# Reading a minibinder's interface with an Acer repeat protein

Target sequence: MTEKGLIPETNSYTSLIAGFSRIGEMKKAWKLFNEMQWRGCSPNAVTYTCVIDGFCKLQLMDIARSLVDEMNRNNITPDVVTYNTLMAWYQRLGDFEKAHNLFIEMKKSGILPDDIICRTLGLHAGENN

Starting binder sequence: PNKKEREKLLTIRKEIFRAAAIAYFPEHPELKEAIEALDEAHKAMAAKPLEDAVDKILDIILQ

A model of the two together, with the target as the first chain:
Amino acid sequence: MTEKGLIPETNSYTSLIAGFSRIGEMKKAWKLFNEMQWRGCSPNAVTYTCVIDGFCKLQLMDIARSLVDEMNRNNITPDVVTYNTLMAWYQRLGDFEKAHNLFIEMKKSGILPDDIICRTLGLHAGENN
Amino acid sequence: PNKKEREKLLTIRKEIFRAAAIAYFPEHPELKEAIEALDEAHKAMAAKPLEDAVDKILDIILQ
Repeated sequence: MTEKGLIPETNSYTSLIAGFSRIGEMKKAWKLFNEMQWRGCSPNAVTYTCVIDGFCKLQLMDIARSLVDEMNRNNITPDVVTYNTLMAWYQRLGDFEKAHNLFIEMKKSGILPDDIICRTLGLHAGENN
Repeated sequence: PNKKEREKLLTIRKEIFRAAAIAYFPEHPELKEAIEALDEAHKAMAAKPLEDAVDKILDIILQ
């Protein structure tokens, strides 16, 4: 049985990263995330989500967006919470183009945006459920 | 990781944190030295100095 991606070090890193991200220690979470990649331990969906969520909460949106792009490039789909968080913060910052592009990306991935986000984006056309 | 993968990772990390540092630069002018260190580390493809520059950027932005 091929166990690529079942390396115990990946699960250990992810647990620590999740813990640090949850308590807002994003410098420590980032150091571990970077270290695991240098050691050849590939981050999984949970790993990326923990780091992305932590940076979004700190309003470091360029970092969070770049990590979402990396996640998608590696064929790991971000969850609905990650997309909604990014869209909400882009709206607050007035970057409606980025928020709209995320909305389109989310729909193409089969993830349904919530009703509040649709109203905030002013989407009255093209939102057939 | 092989040499190409290492250089790609360094480039991605430089791009991510350089953009973040520029966005925060008006509020934190002390980021200038960290941005310069990041650029120099990337030019040399030196992993440890690049990680140190990223660490400094995060220290400033997260204070």

The target is the pentacotripeptide-repeat region of a PRORP domain-containing protein from Acer, and the binder is a 63-residue minibinder. The site is mostly helical. It offers aromatic surface at target Trp30 and Trp38, aliphatic surface at target Leu58, Leu60 and Ile63, and charges at target Lys27, Asp62, Glu70 and Arg73. The binder meets it mainly with helices 1 and 3.

All structures and changes in binding described here are computed predictions, not measurements. Each candidate is made from, and compared with, the parent, meaning the best design so far. Residues belong to the binder unless marked as the target's.

## 1. Phe17Thr and Ile61Gln

The thing to know about Phe17Thr with Ile61Gln is that the pair greatly weakens the predicted interaction. In the parent, Phe17 rests on target Trp30 and Ile63, and Ile61 on target Leu60. The candidate cannot be placed reliably. Polar side chains probably suit these greasy surfaces poorly, though neither swap is tested alone.

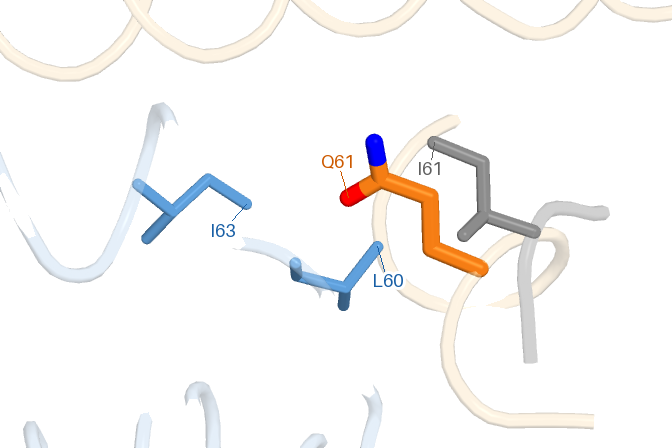
Ile61Gln is overlaid on the parent's pose, with the old side chain gray, the new one orange, and target Leu60 and Ile63 blue. Only one of the repeated predictions is pictured each time, with dashes for its possible hydrogen bonds; a bond that most other predictions lack is treated as absent in the text.

## 2. Ile61Val and Leu62Ile

The Ile61Val, Leu62Ile candidate is predicted to be a better binder than the parent. Val61 keeps the contact with target Leu60. In the adjoining loop, position 62 stays on target Leu58 but trades target Leu60 for Met26 and Lys27. Reshaping this end while keeping it hydrophobic may improve the fit. Both swaps carry forward.

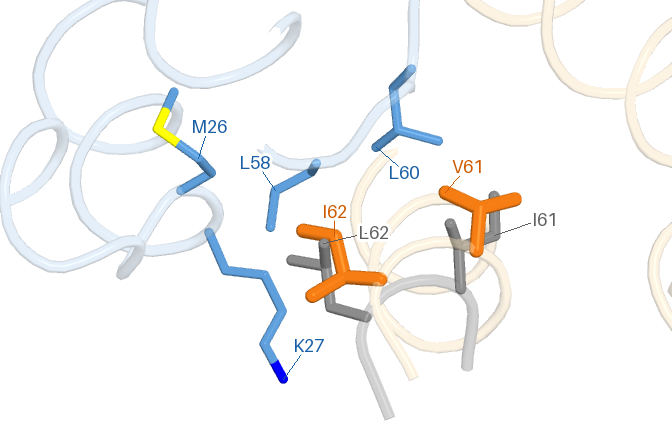
Leu62Ile and Ile61Val appear with target Met26, Lys27, Leu58 and Leu60.

## 3. Ile12Asn and Leu58Arg

With Ile12Asn and Leu58Arg, the complex is expected to form far less readily, and no trustworthy pose emerges. The parent's Ile12 only grazes target Glu70 and Arg73, whereas Leu58 nestles against target Lys27, Trp30 and Phe55. A likely problem is forcing a long, positive side chain into that spot beside a lysine.

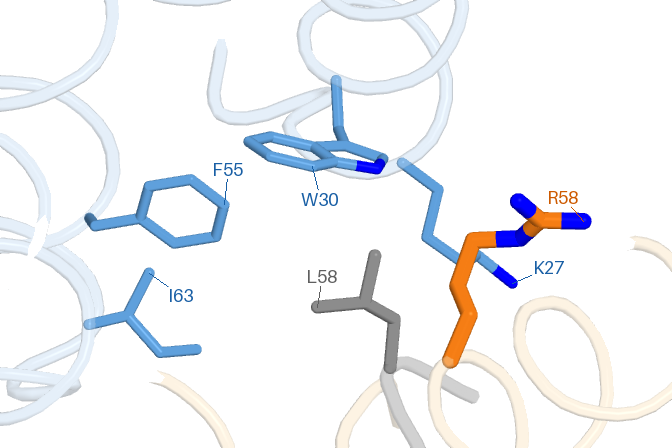
Leu58Arg is overlaid on the parent's pose beside target Lys27, Trp30, Phe55 and Ile63.

## 4. Phe17Tyr and Ala23Tyr

With Phe17Tyr and Ala23Tyr, the binder is predicted to hold the target much less firmly. In the parent, Phe17 lies against target Trp30 and Ile63, and Ala23 against target Asp62. The candidate's placement is uncertain; a hydroxyl on nonpolar surface or extra bulk at position 23 could be responsible.

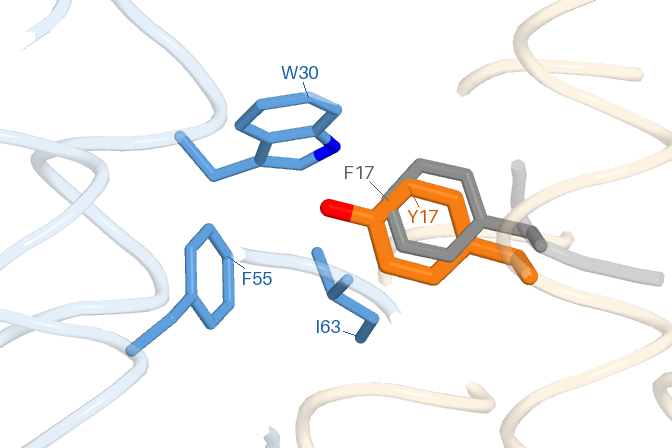
Phe17Tyr is shown with target Trp30, Phe55 and Ile63.

## 5. Tyr24Arg

Carrying Tyr24Arg, the binder outperforms the parent in predicted binding. Tyr24 touches target Leu60 and hydrogen-bonds to the backbone of target Met61; Arg24 instead forms a salt bridge with target Asp62. In this parent the charge pair apparently repays those losses, even as Ile62 leaves target Met26 and Lys27. Arg24 is kept.

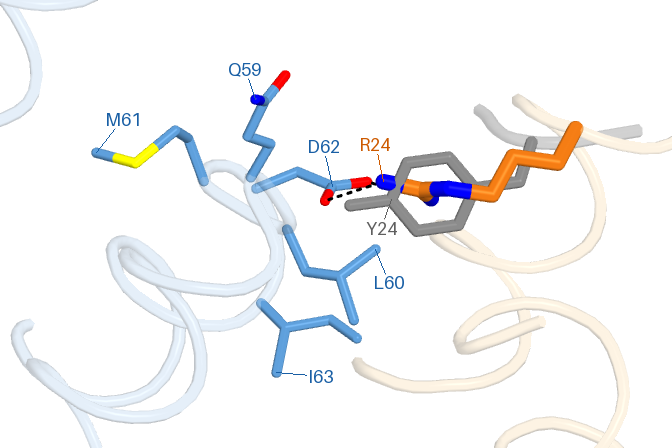
Tyr24Arg appears beside the target stretch from Gln59 to Ile63.

## 6. Phe17Tyr and Ala20Ile

Set against the parent, the Phe17Tyr, Ala20Ile candidate has far worse computed binding and no dependable pose. Phe17 and Ala20 both meet target Ile63 in the parent, so enlarging them may crowd that patch. Tyr17 again falls under suspicion, but again has company.

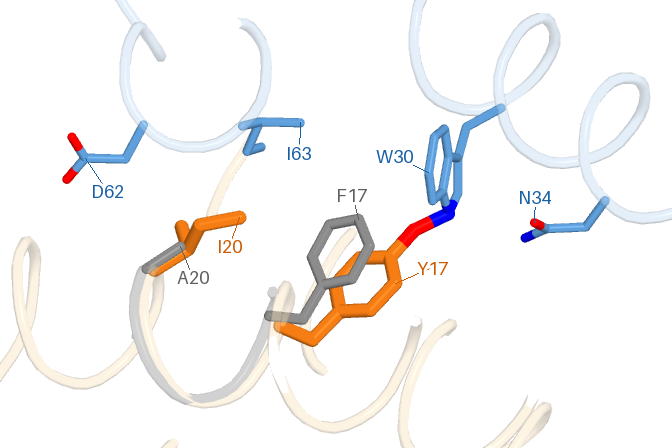
Phe17Tyr and Ala20Ile are shown with target Trp30, Asn34, Asp62 and Ile63.

## 7. Leu9Asp, Ile16Val and Asp55Glu

Together, Leu9Asp, Ile16Val and Asp55Glu sharply weaken the predicted interaction. Position 9 leaves target Gln37 and Trp38, pairing with target Arg73 but approaching the like charge of target Glu70. Val16 adds contact with target Asp62 and Ile63, and position 55 switches its salt bridge from target Lys27 to Lys31. Arg6 and Leu10 also lose target Trp38, and Arg24 its salt bridge, suggesting that helix 1 has shifted.

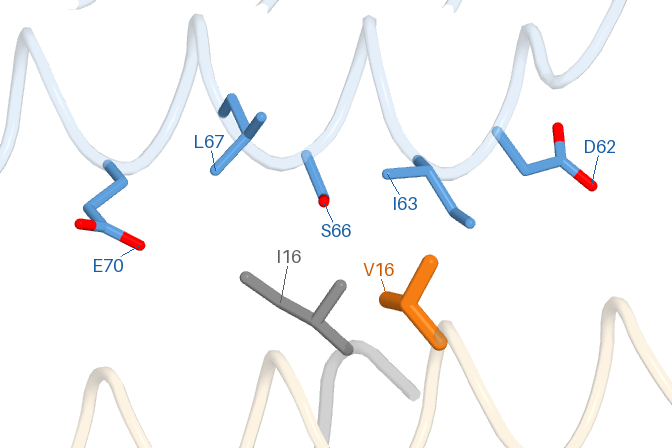
Ile16Val appears with target Asp62, Ile63, Ser66, Leu67 and Glu70.

## 8. Lys14Tyr and Glu40Arg

The Lys14Tyr, Glu40Arg candidate is modelled as a better binder than the parent. Neither position, in helices 1 and 2 respectively, consistently touches the target before or after, so contacts do not explain the gain. Both swaps join the parent.

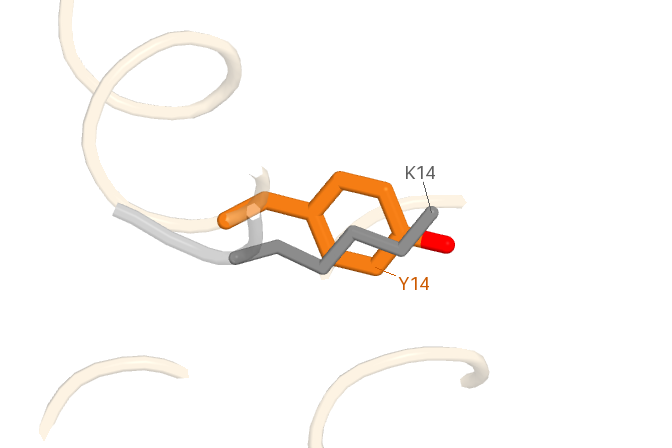
Lys14Tyr is shown with no target residue near enough to draw.

## 9. Arg24Lys and Asp55Asn

After Arg24Lys and Asp55Asn, the complex is predicted to form much less readily. The salt bridges to target Asp62 and Lys27 disappear: Lys24 merely brushes target Gln59 and Leu60, and Asn55 target Trp30. Notice that lysine keeps arginine's charge without keeping its partner, perhaps because its reach is shorter.

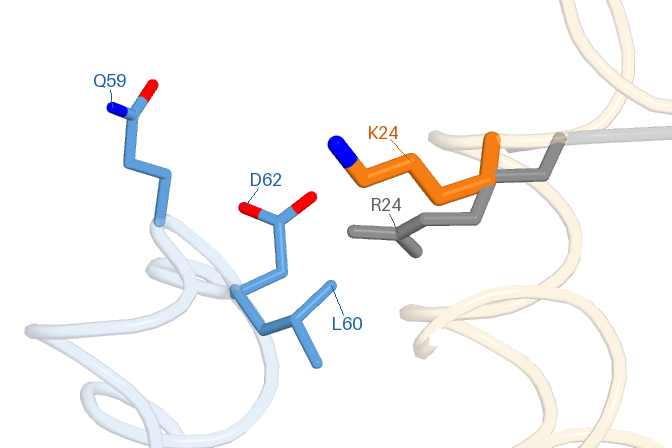
Arg24Lys appears with target Gln59, Leu60 and Asp62.

## 10. Arg13Phe and Ile16Leu

With Arg13Phe and Ile16Leu, the binder's predicted hold is far looser. Arg13 lies on target Trp30 and Phe33, hydrogen-bonds to target Asn34 and Gln37, and pairs with target Glu70. Phe13 offers only packing, against target Trp30 and Asn34. Position 16 spreads from target Ser66 onto Ile63 and Leu67, while Ile12 and Glu15 lose target Arg73 and Val54 loses target Trp30. The new shapes may seat the helix poorly.

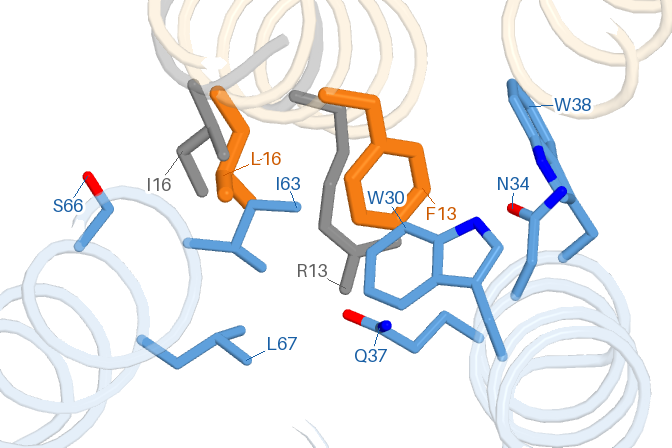
Arg13Phe and Ile16Leu are shown with target residues including Trp30, Asn34, Ile63, Ser66 and Leu67.

## 11. Arg13Thr and Arg24Tyr

Given Arg13Thr and Arg24Tyr, the binder performs about like the parent in predicted binding. Thr13 retains only target Trp30. Tyr24 exchanges the salt bridge for packing on target Leu60 and Asp62 and hydrogen bonds to the backbone of target Met61 and Asp62, which may compensate. Arg13's polar network is thus dispensable in this combination, so its loss alone may not explain candidate 10. The parent stays.

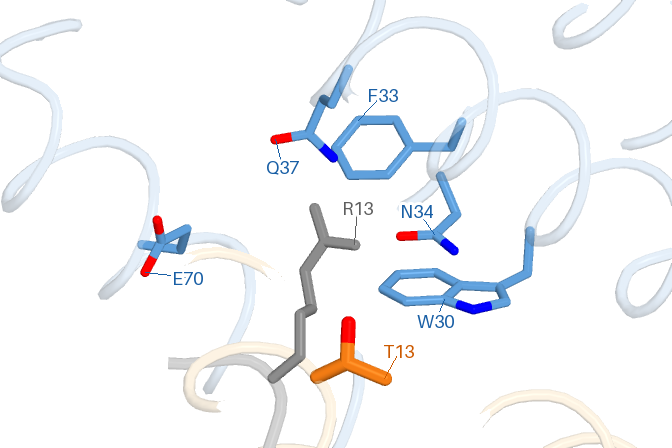
Arg13Thr appears with target Trp30, Phe33, Asn34, Gln37 and Glu70.

## 12. Glu15Leu and Asp55Pro

Compared with the parent, the Glu15Leu, Asp55Pro candidate is computed to bind far worse. Salt bridges to target Arg73 and Lys27 vanish, and neither new residue finds a lasting partner. Proline, lacking a backbone amide hydrogen, may also disturb helix 3.

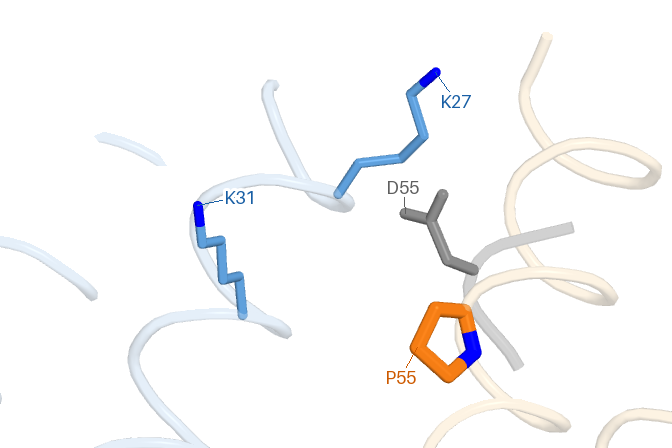
Asp55Pro is shown with target Lys27 and Lys31.

## 13. Ala19Ser, Ala44Lys and Val61Leu

The point about Ala19Ser, Ala44Lys and Val61Leu is that they leave the predicted interaction about the same. Positions 19 and 44 make no stable target contact, and Leu61 meets target Leu60 as valine does. Ile16 gains target Ile63 while Asp55 loses its bridge to target Lys27, suggesting that this bridge is not essential. None of the swaps is kept.

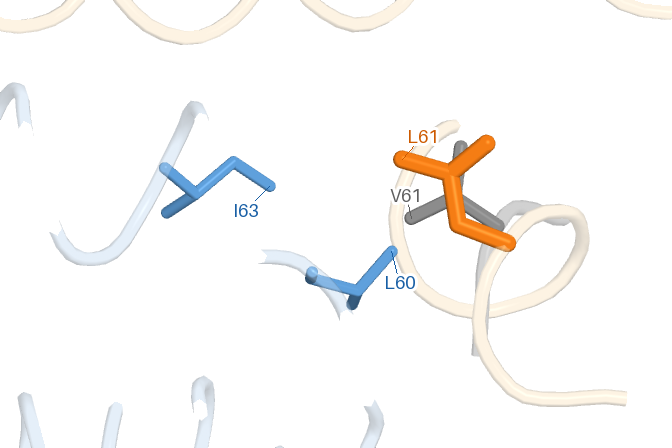
Val61Leu appears with target Leu60 and Ile63.

## 14. Ala44Lys and Glu51Asp

The Ala44Lys, Glu51Asp candidate is predicted to be about as good a binder as the parent. Position 44 remains out of steady contact. Glu51 hardly reaches target Asn34, whereas Asp51 hydrogen-bonds to target Asn34 and Trp38. Such bonds may only repay the cost of displacing water. The parent is unchanged.

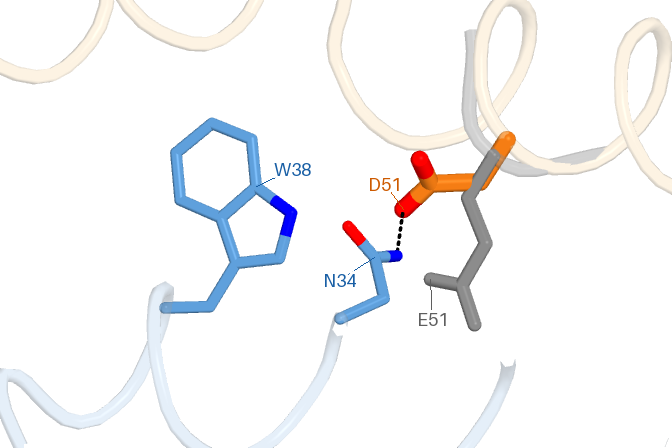
Glu51Asp is shown with target Asn34 and Trp38.

## 15. Leu9Ala, Arg24Glu and Asp55Tyr

Following Leu9Ala, Arg24Glu and Asp55Tyr, the complex is expected to form far less readily. Ala9 gives up target Gln37 and Trp38, and Arg6 and Leu10 also leave that tryptophan. Glu24 hydrogen-bonds to the backbone of target Asp62 but brings like charges together. Tyr55 trades the bridge to target Lys27 for packing on target Trp30 and Lys31. Any of these could contribute.

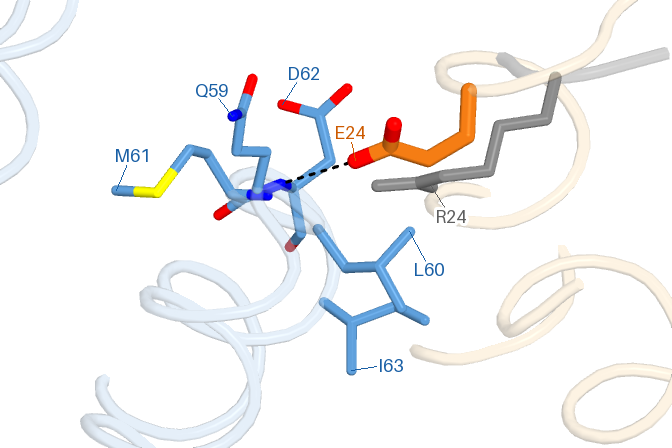
Arg24Glu appears with target Gln59 through Ile63, the parent overlaid on the candidate's pose.

## 16. Glu7Asp, Ala46Asp and Leu50Phe

With Glu7Asp, Ala46Asp and Leu50Phe, the binder is predicted to hold the target more firmly. None of these positions steadily contacts the target, so the effect is presumably indirect. Elsewhere, Arg13 gains packing on target Glu70 and Ile16 on target Ile63, while Leu9 loses target Trp38. All three swaps are retained.

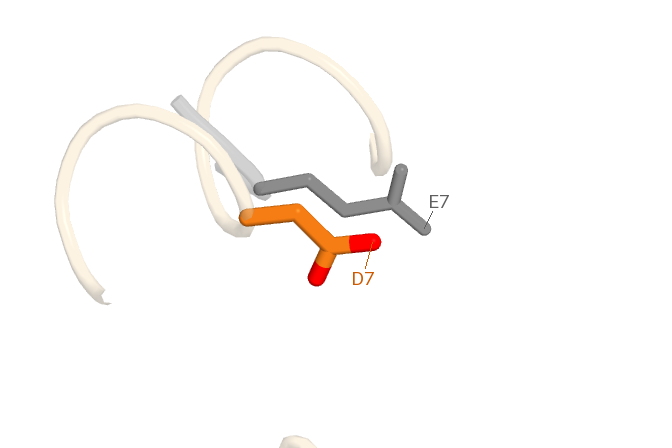
Glu7Asp is shown with no target residue within drawing distance.

## The resulting design

Candidate 16 is the best overall, with far better predicted binding than the start. It carries Glu7Asp, Lys14Tyr, Tyr24Arg, Glu40Arg, Ala46Asp, Leu50Phe, Ile61Val and Leu62Ile.

Final sequence: PNKKERDKLLTIRYEIFRAAAIARFPEHPELKEAIEALDRAHKAMDAKPFEDAVDKILDIVIQ

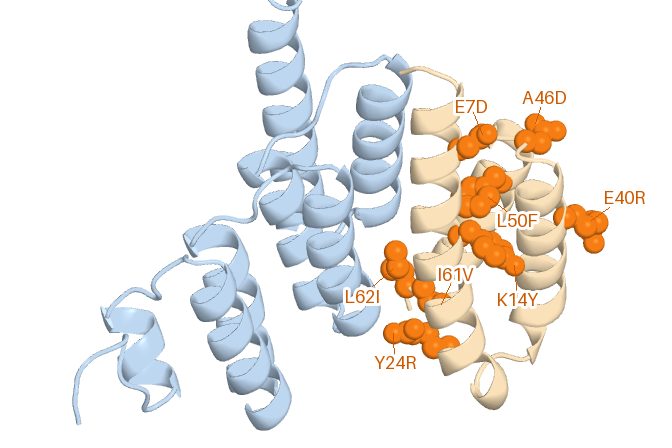
The final complex shows the target in pale blue and the binder in pale orange, with side chains that differ from the start as orange spheres.

## What this target wants

The predictions favor a hydrophobic centre: Phe17, Val54 and Leu58 around target Trp30, with Ile16 and a small Ala20 against target Ile63. Aliphatic residues at positions 61 and 62 cover target Leu60 and Leu58, while Arg6, Leu9 and Leu10 cover the patch at target Gln37 and Trp38.

Around this centre they favor complementary charges: Arg24 for target Asp62, Glu15 for target Arg73, Asp55 and Asp59 for target Lys27, and Arg13 for target Glu70. Only Arg24 is supported by an isolated swap, and Thr13 with Tyr24 is a comparable alternative to the two arginines. Positions outside the interface can matter too.

The predictions disfavor combinations that put polar or bulkier groups into the hydrophobic centre, remove Leu9 or Asp55, set an acid beside target Asp62, or place proline in helix 3. Each of these cautions rests on swaps made together.